A glutamate that follows two prolines in a loop is the landmark of this site on a Halobacterial output domain-containing protein from Natrialbaceae. The binder was a nanobody, numbered sequentially along its chain, as was the target. All structures and outcomes described here were computed, and none was measured in an experiment.

Target sequence: MANGGDTADTSIRTATSQAVVEAVATAEGIPPAELCPPEYEPLHDVIDPEALDALFAPRSHGGPRPGGTVTFTYCGYDVTVETDGTVRLE

Starting nanobody: EVQLVESGGGLVQAGESLRLSCAASGSTFRIRVMGWYRQPPGKQREGVAAIFSSGKPSYAESVKGRFAISKANAKNTVYLQMNSLRPEDTAVYYCKVRAGLQNYWGQGTQVTVSS

Folding the sequences together gives this model.
Amino acid sequence: MANGGDTADTSIRTATSQAVVEAVATAEGIPPAELCPPEYEPLHDVIDPEALDALFAPRSHGGPRPGGTVTFTYCGYDVTVETDGTVRLE
Amino acid sequence: EVQLVESGGGLVQAGESLRLSCAASGSTFRIRVMGWYRQPPGKQREGVAAIFSSGKPSYAESVKGRFAISKANAKNTVYLQMNSLRPEDTAVYYCKVRAGLQNYWGQGTQVTVSS
Repeated sequence: MANGGDTADTSIRTATSQAVVEAVATAEGIPPAELCPPEYEPLHDVIDPEALDALFAPRSHGGPRPGGTVTFTYCGYDVTVETDGTVRLE
Repeated sequence: EVQLVESGGGLVQAGESLRLSCAASGSTFRIRVMGWYRQPPGKQREGVAAIFSSGKPSYAESVKGRFAISKANAKNTVYLQMNSLRPEDTAVYYCKVRAGLQNYWGQGTQVTVSS
């Protein structure tokens, strides 16, 4: 059985870093492409997007992800990424 | 409700300076983000400068080195020092602040730079 489904699932899924950008853009009432300097700090100035994505990547073996959350301030929002990858803004 | 009072606009000659100010009042929430936008005649509104929540300033490339944004936290006031003004800086300038989860905009102040 081909493993192409994992690649397709990964390419279809919104990475955690993109989900953060999209949540903030929604809160600001603008398209994600407009969430950029000079008005808005880029995410990579706040947190490494690749590291964030790696922490919350789906597990291929189906095991539960270790407990924990990630919190940081981005574009003036207090961002929390929950254990299940859900993005919450405060 | 948050109220924003903008001031400092006017008519100046190219090469001269202006200082805009924007004072925010009426919020029980801390002001998290403050910035300046402008709308040139016949064009869409564009970002000019912001102070991020870290305190780091950010500028549009067209104004970098000529404009300086600053704030007085005790007064909830943001300033835009505009030096070496050019005719292309002519626009209505708006301040924007975020308090809590809400964004608030000033009424706008006209800046006109003649050659």

That glutamate, E39, lay against the nanobody's framework residue Y37. From CDR1, R32 reached the target's G76 and D78. In CDR2, F52 rested on the target's Y40 and E41, and S58 on P38. From CDR3, K96, R98 and N103 converged on the target's E28. This design served as the first lead, and every substitution below was made in the nanobody.

The first mutant combined M34V, K56R and L101Q and was expected to be a much stronger binder. In CDR2, K56 had paired with the target's D45, whereas R56 formed a salt bridge with E41, lay against V46 and hydrogen-bonded to the T73 backbone. Arginine's broad charged tip may suit such a mixed surface. Q101 largely gave up leucine's packing on the target's Y77 and E90, and position 34 stayed out of contact. The pose also shifted, so no single substitution could take the credit. All were carried forward.

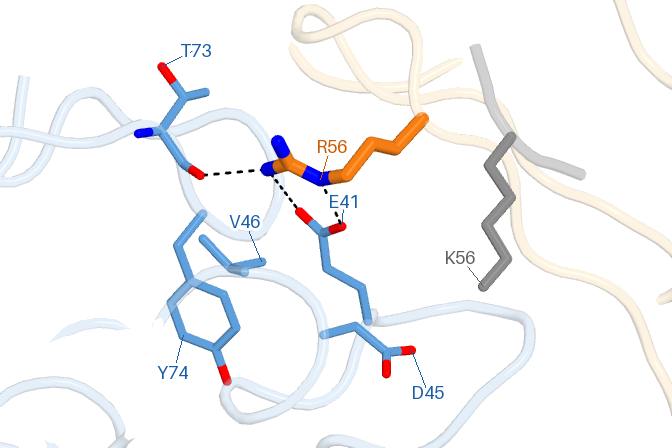
K56R near the target's E41, D45, V46 and T73, with the old side chain gray, the new one orange and target residues blue. Here and below, any dashes link polar atoms that lie close in one sampled model; some don't hold up in repeat predictions, and the text doesn't count them.

V33M with Q101L came next, giving what was expected to be a stronger binder. In CDR1, the longer M33 reached the target's E39, which valine had not. The restored L101 only grazed A27 and Y77, as glutamine had. The methionine contact was a possible cause, though it was not tested alone. This mutant became the current lead.

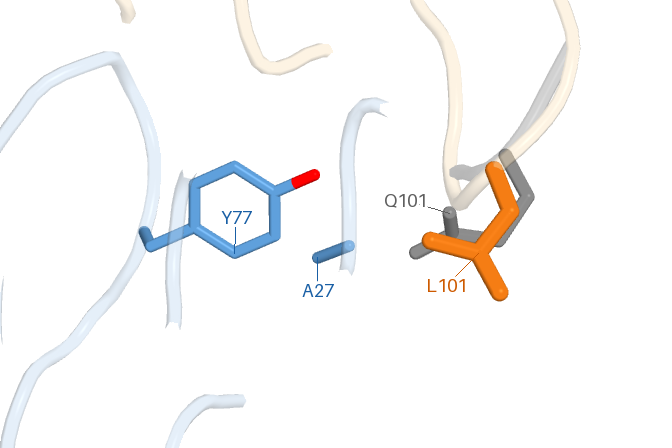
Q101L beside the target's A27 and Y77.

R32S was expected to be a much weaker binder. R32 had hydrogen-bonded to the backbone of the target's G76 and E90 while lying against G76 and Y77. The mutant could not be placed reliably on the target, probably because serine is too short to do either job.

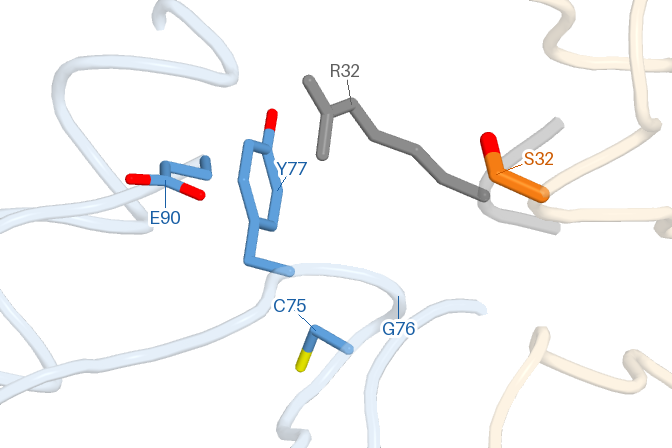
R32S, overlaid on the earlier pose, near the target's G76, Y77 and E90.

With Y59I in CDR2, expected binding was essentially unchanged. Both side chains merely brushed the target's P38, so there was apparently little to gain or lose. The current lead kept its tyrosine.

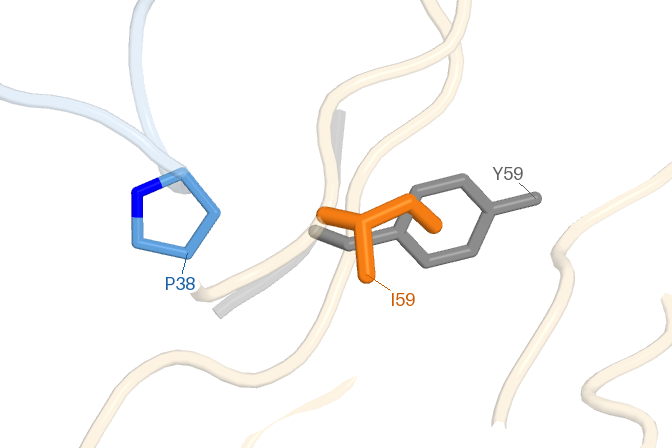
Y59I beside the target's P38.

Combining S53I, R56L and Y59W produced a mutant expected to bind far more weakly. No dependable pose emerged. Leucine could not reproduce R56's salt bridge to the target's E41 or its hydrogen bond to T73, a plausible cause, although the added bulk at the lightly contacting positions 53 and 59 may also have mattered.

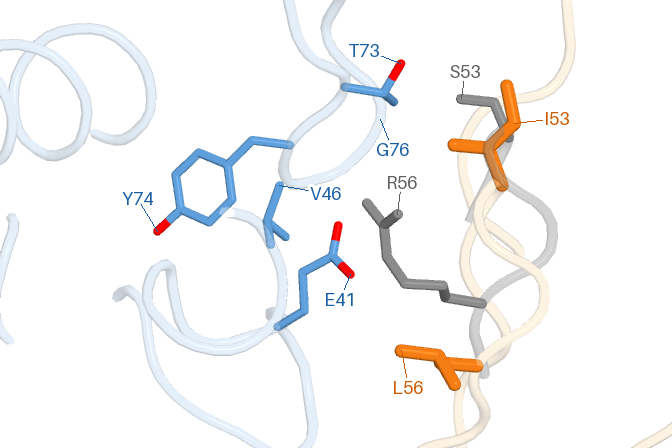
R56L and S53I near the target's E41, V46, T73 and G76.

For S58R, the expectation was a much weaker binder. Arginine touched the target's P38, E41 and P42 and formed a salt bridge with D45, but serine's hydrogen bond to the P38 backbone disappeared, as did the nanobody's R56 contact with V46. A small, well-placed hydroxyl seemed to be worth more than a new charge pair.

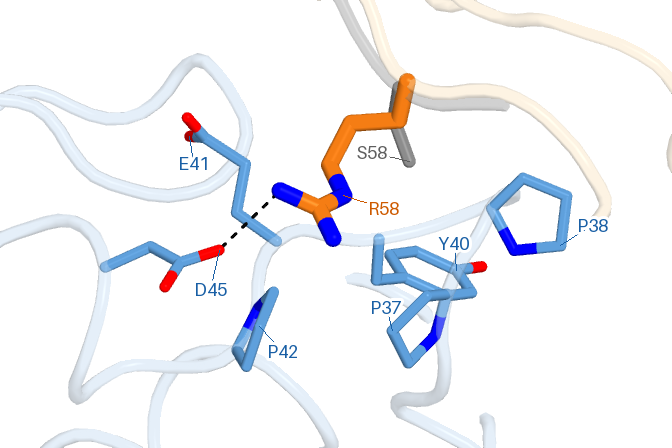
S58R near the target's P38, E41, P42 and D45.

The pair M33V and L101D was expected to bind about as well as the current lead and was not kept. V33 lost the contact with the target's E39, and D101 touched nothing consistently. The nanobody's R30 also lost a salt bridge to D78, and F52 its contact with E39. That so little changed cautioned against crediting methionine alone for the earlier gain.

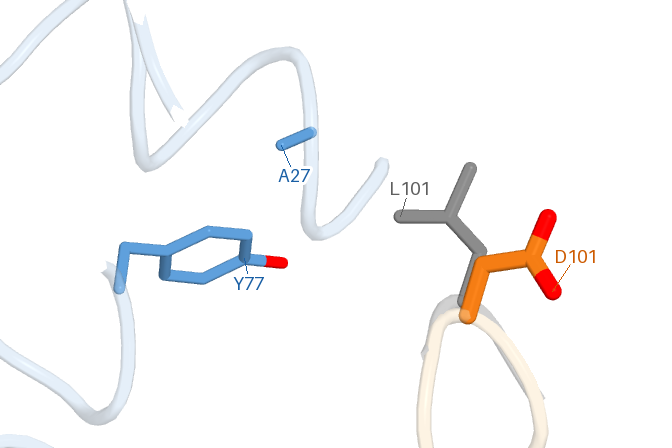
L101D near the target's A27 and Y77.

S58L together with Y59W was expected to be a far weaker binder. The complex had no reliable pose. Leucine, like arginine, removed the serine hydroxyl that bonded to the target's P38 backbone, though the tryptophan's share of the loss could not be separated.

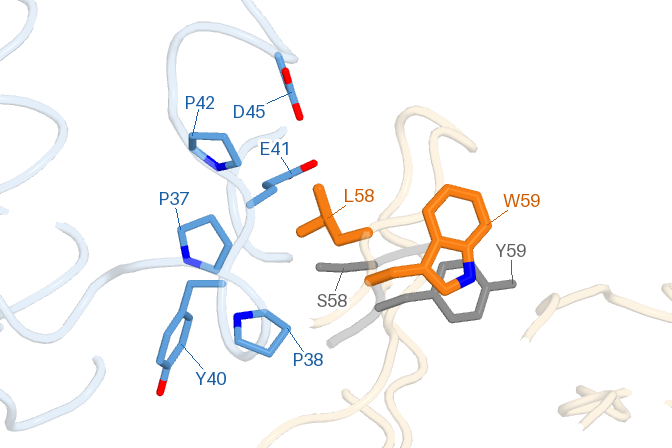
S58L and Y59W near the target's P38, Y40 and E41.

A mutant carrying S53Y, R98S and L101F was expected to bind much more weakly. Its placement was uncertain. In the current lead, R98 formed a salt bridge with the target's E28 and hydrogen-bonded to Y77 and the A27 backbone, whereas S53 and L101 made only glancing contact. Losing the arginine was a likely cause, but the new aromatic rings could have contributed.

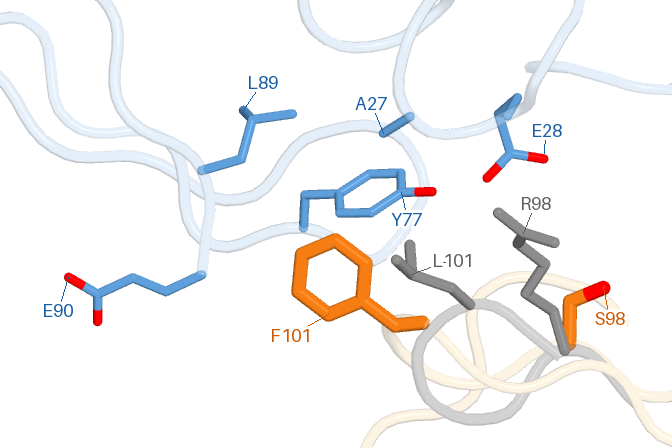
L101F and R98S near the target's A27, E28 and Y77.

R32L, A50Y and F52R together gave a much weaker expected binder. The nanobody adopted a different pose, with Y50 against the target's I30 and E34, R52 paired with E34 and E39, and L32 on E39. These contacts apparently did not make up for R32's hold on G76 and E90, or for the F52 ring lying across E39, Y40, E41 and C75.

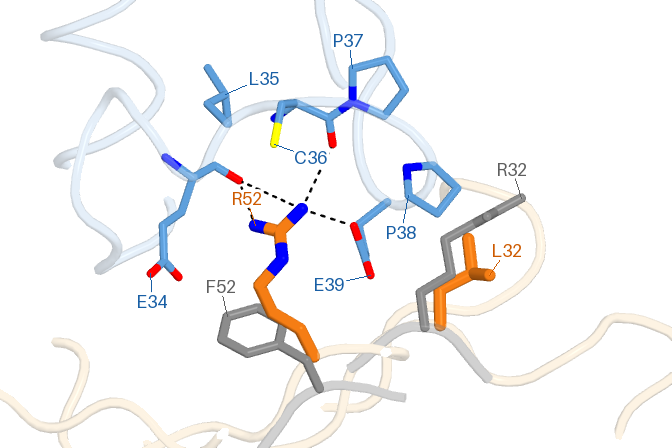
F52R and R32L near the target's E34, C36 and E39, with the old binder overlaid on the new pose.

The combination of R32N, S53R and S58K was expected to be a far weaker binder. No pose could be trusted. Despite adding positive charge against an acidic target, it replaced both R32 and S58, whose backbone hydrogen bonds had already appeared important.

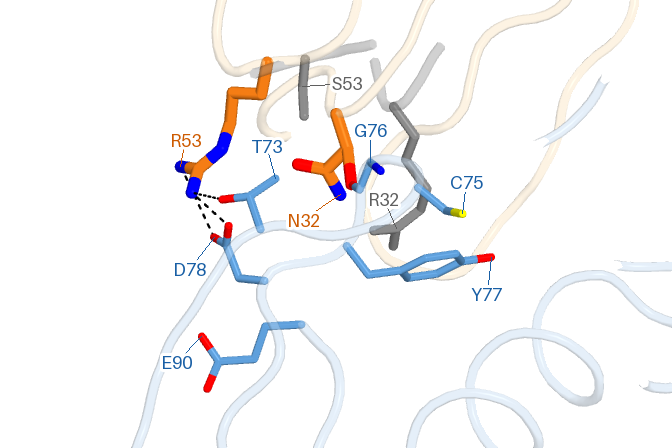
R32N and S53R near the target's T73, G76, Y77 and E90.

N103K, in CDR3, was expected to be a stronger binder. N103 by then had no lasting contact, whereas lysine formed a salt bridge with the target's E28 and hydrogen-bonded to its backbone. Elsewhere, the nanobody's Y37, S53 and R56 gained hydrogen bonds to E39, the G76 backbone and T73 respectively, while R56 left V46 and R98 released A27. The charge probably helped because it reached an acidic partner from an otherwise idle position. This mutant became the current lead.

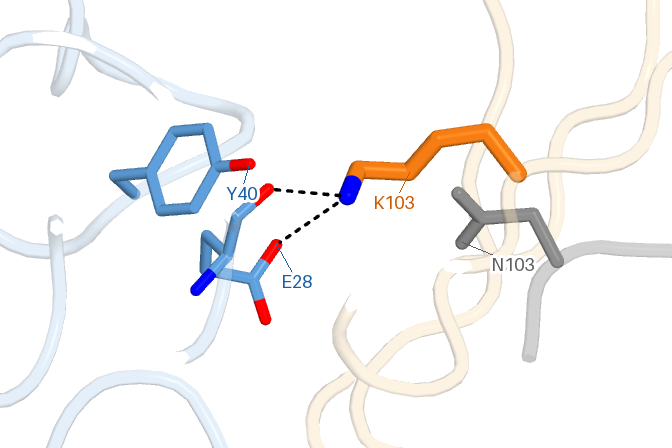
N103K near the target's E28 and Y40.

When A50W was paired with R56N, a much weaker binder was expected. Tryptophan pressed on the target's P38 and E39, which alanine had only skimmed, but N56 kept none of arginine's bonds to E41 and T73. The pose shifted, and the nanobody's R32 lost Y77 and E90. Either crowding at position 50 or the shorter, neutral residue at 56 could have been responsible.

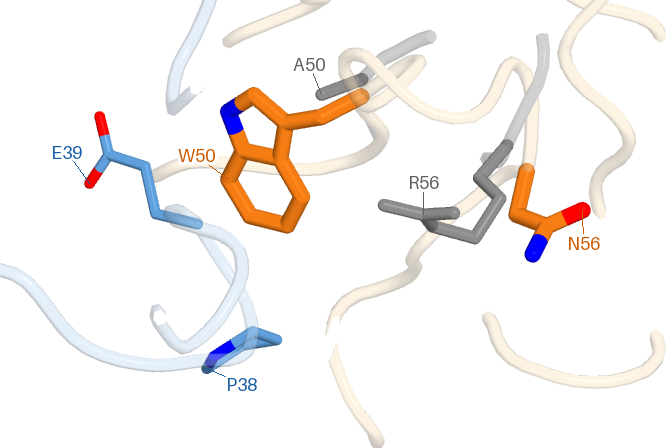
R56N and A50W with the target's P38 and E39, the old binder overlaid on the new pose.

G100P, in CDR3, was expected to bind far more weakly. Glycine had scarcely touched the target's A27, E28 and Y77, and proline made no lasting contact, so direct contacts explained little. Proline's rigid backbone may have strained the loop, and more distant hydrogen bonds, from S53 to the target's G76 and from R56 to T73, were lost.

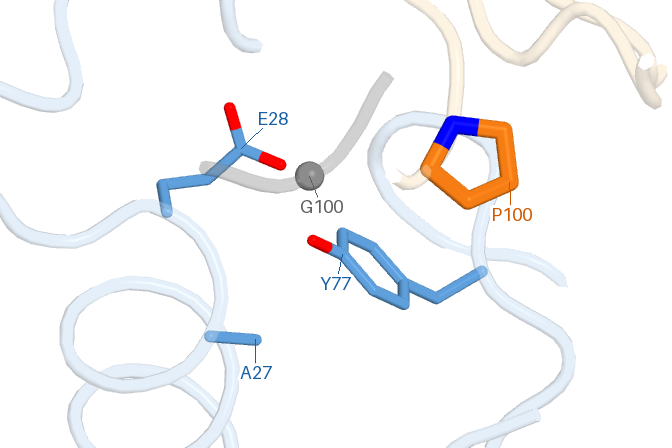
G100P near the target's A27, E28 and Y77.

Expected binding fell sharply with R98I. In the current lead, R98 formed salt bridges with the target's E28 and E39, lay against Y40 and hydrogen-bonded to the backbone of E39 and C75. Isoleucine offers neither charge nor side-chain hydrogen bonds, which likely explained why the mutant found no convincing pose.

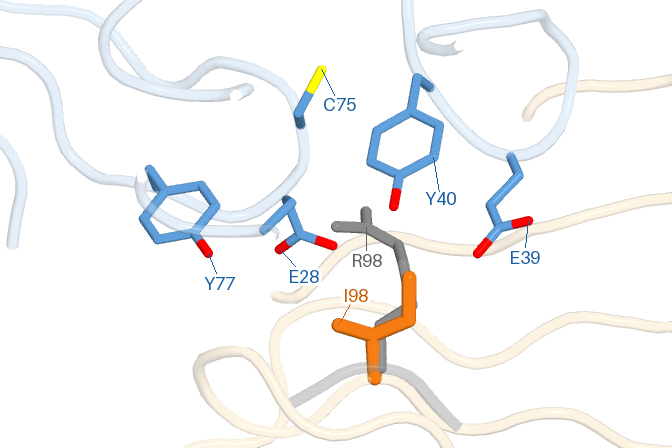
R98I, overlaid on the earlier pose, near the target's E28, E39, Y40 and C75.

S53A plus L101E was expected to be a weaker binder. Alanine lost serine's hydrogen bond to the target's G76 backbone, and glutamate lost leucine's packing on E28. Repulsion from that acidic residue may have added to the cost, though neither substitution was tested alone.

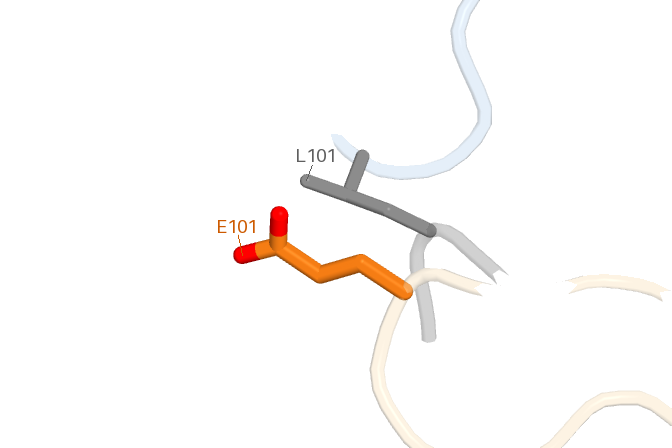
L101E, with the old binder overlaid on the new pose and no target residue close enough to draw.

R98W yielded a mutant expected to be a much weaker binder. Tryptophan still lay against the target's E28 and Y40, but the salt bridges and backbone hydrogen bonds were gone. The pose shifted, and the nanobody's R32 lost its bonds to G76 and E90. As with isoleucine, a nonpolar surface seemed a poor replacement for arginine.

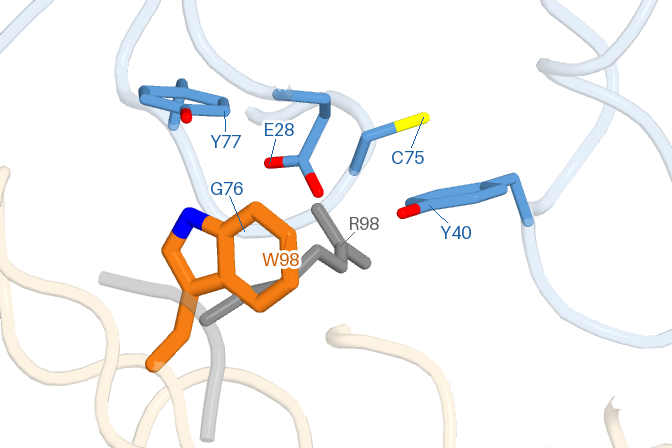
R98W near the target's E28, Y40 and C75, with the old binder overlaid on the new pose.

The best design overall was therefore the N103K mutant, which differed from the start by V33M, M34V, K56R and N103K. It had a confidently modelled interface and was expected to be a much stronger binder than the starting nanobody.

Final nanobody: EVQLVESGGGLVQAGESLRLSCAASGSTFRIRMVGWYRQPPGKQREGVAAIFSSGRPSYAESVKGRFAISKANAKNTVYLQMNSLRPEDTAVYYCKVRAGLQKYWGQGTQVTVSS

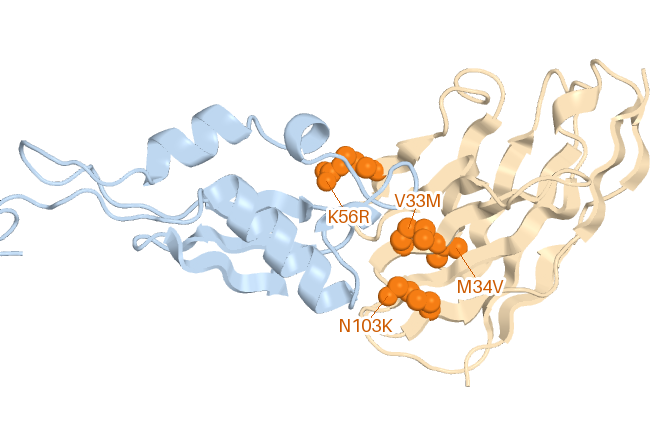
The final complex, with the target pale blue, the binder pale orange and side chains that differ from the start as orange spheres.

Against this target, the predictions favored long, positively charged side chains placed to meet specific glutamates and backbone groups. On the nanobody, that meant R98 between the target's E28 and E39, K103 at E28, and R32 along G76, Y77 and E90. R56 at E41 and T73 fitted the same pattern, although it was never changed alone. The predictions also favored a small hydroxyl at position 58 facing the target's P38 and a flexible glycine at 100, with less direct support for keeping S53, a small residue at 50 and the F52 ring over Y40. Positions 33, 59 and 101 appeared more tolerant. The changes to avoid were replacing the anchoring arginines with neutral residues, enlarging S58, stiffening CDR3 with proline at 100, and adding positive charge at the expense of an existing backbone hydrogen bond.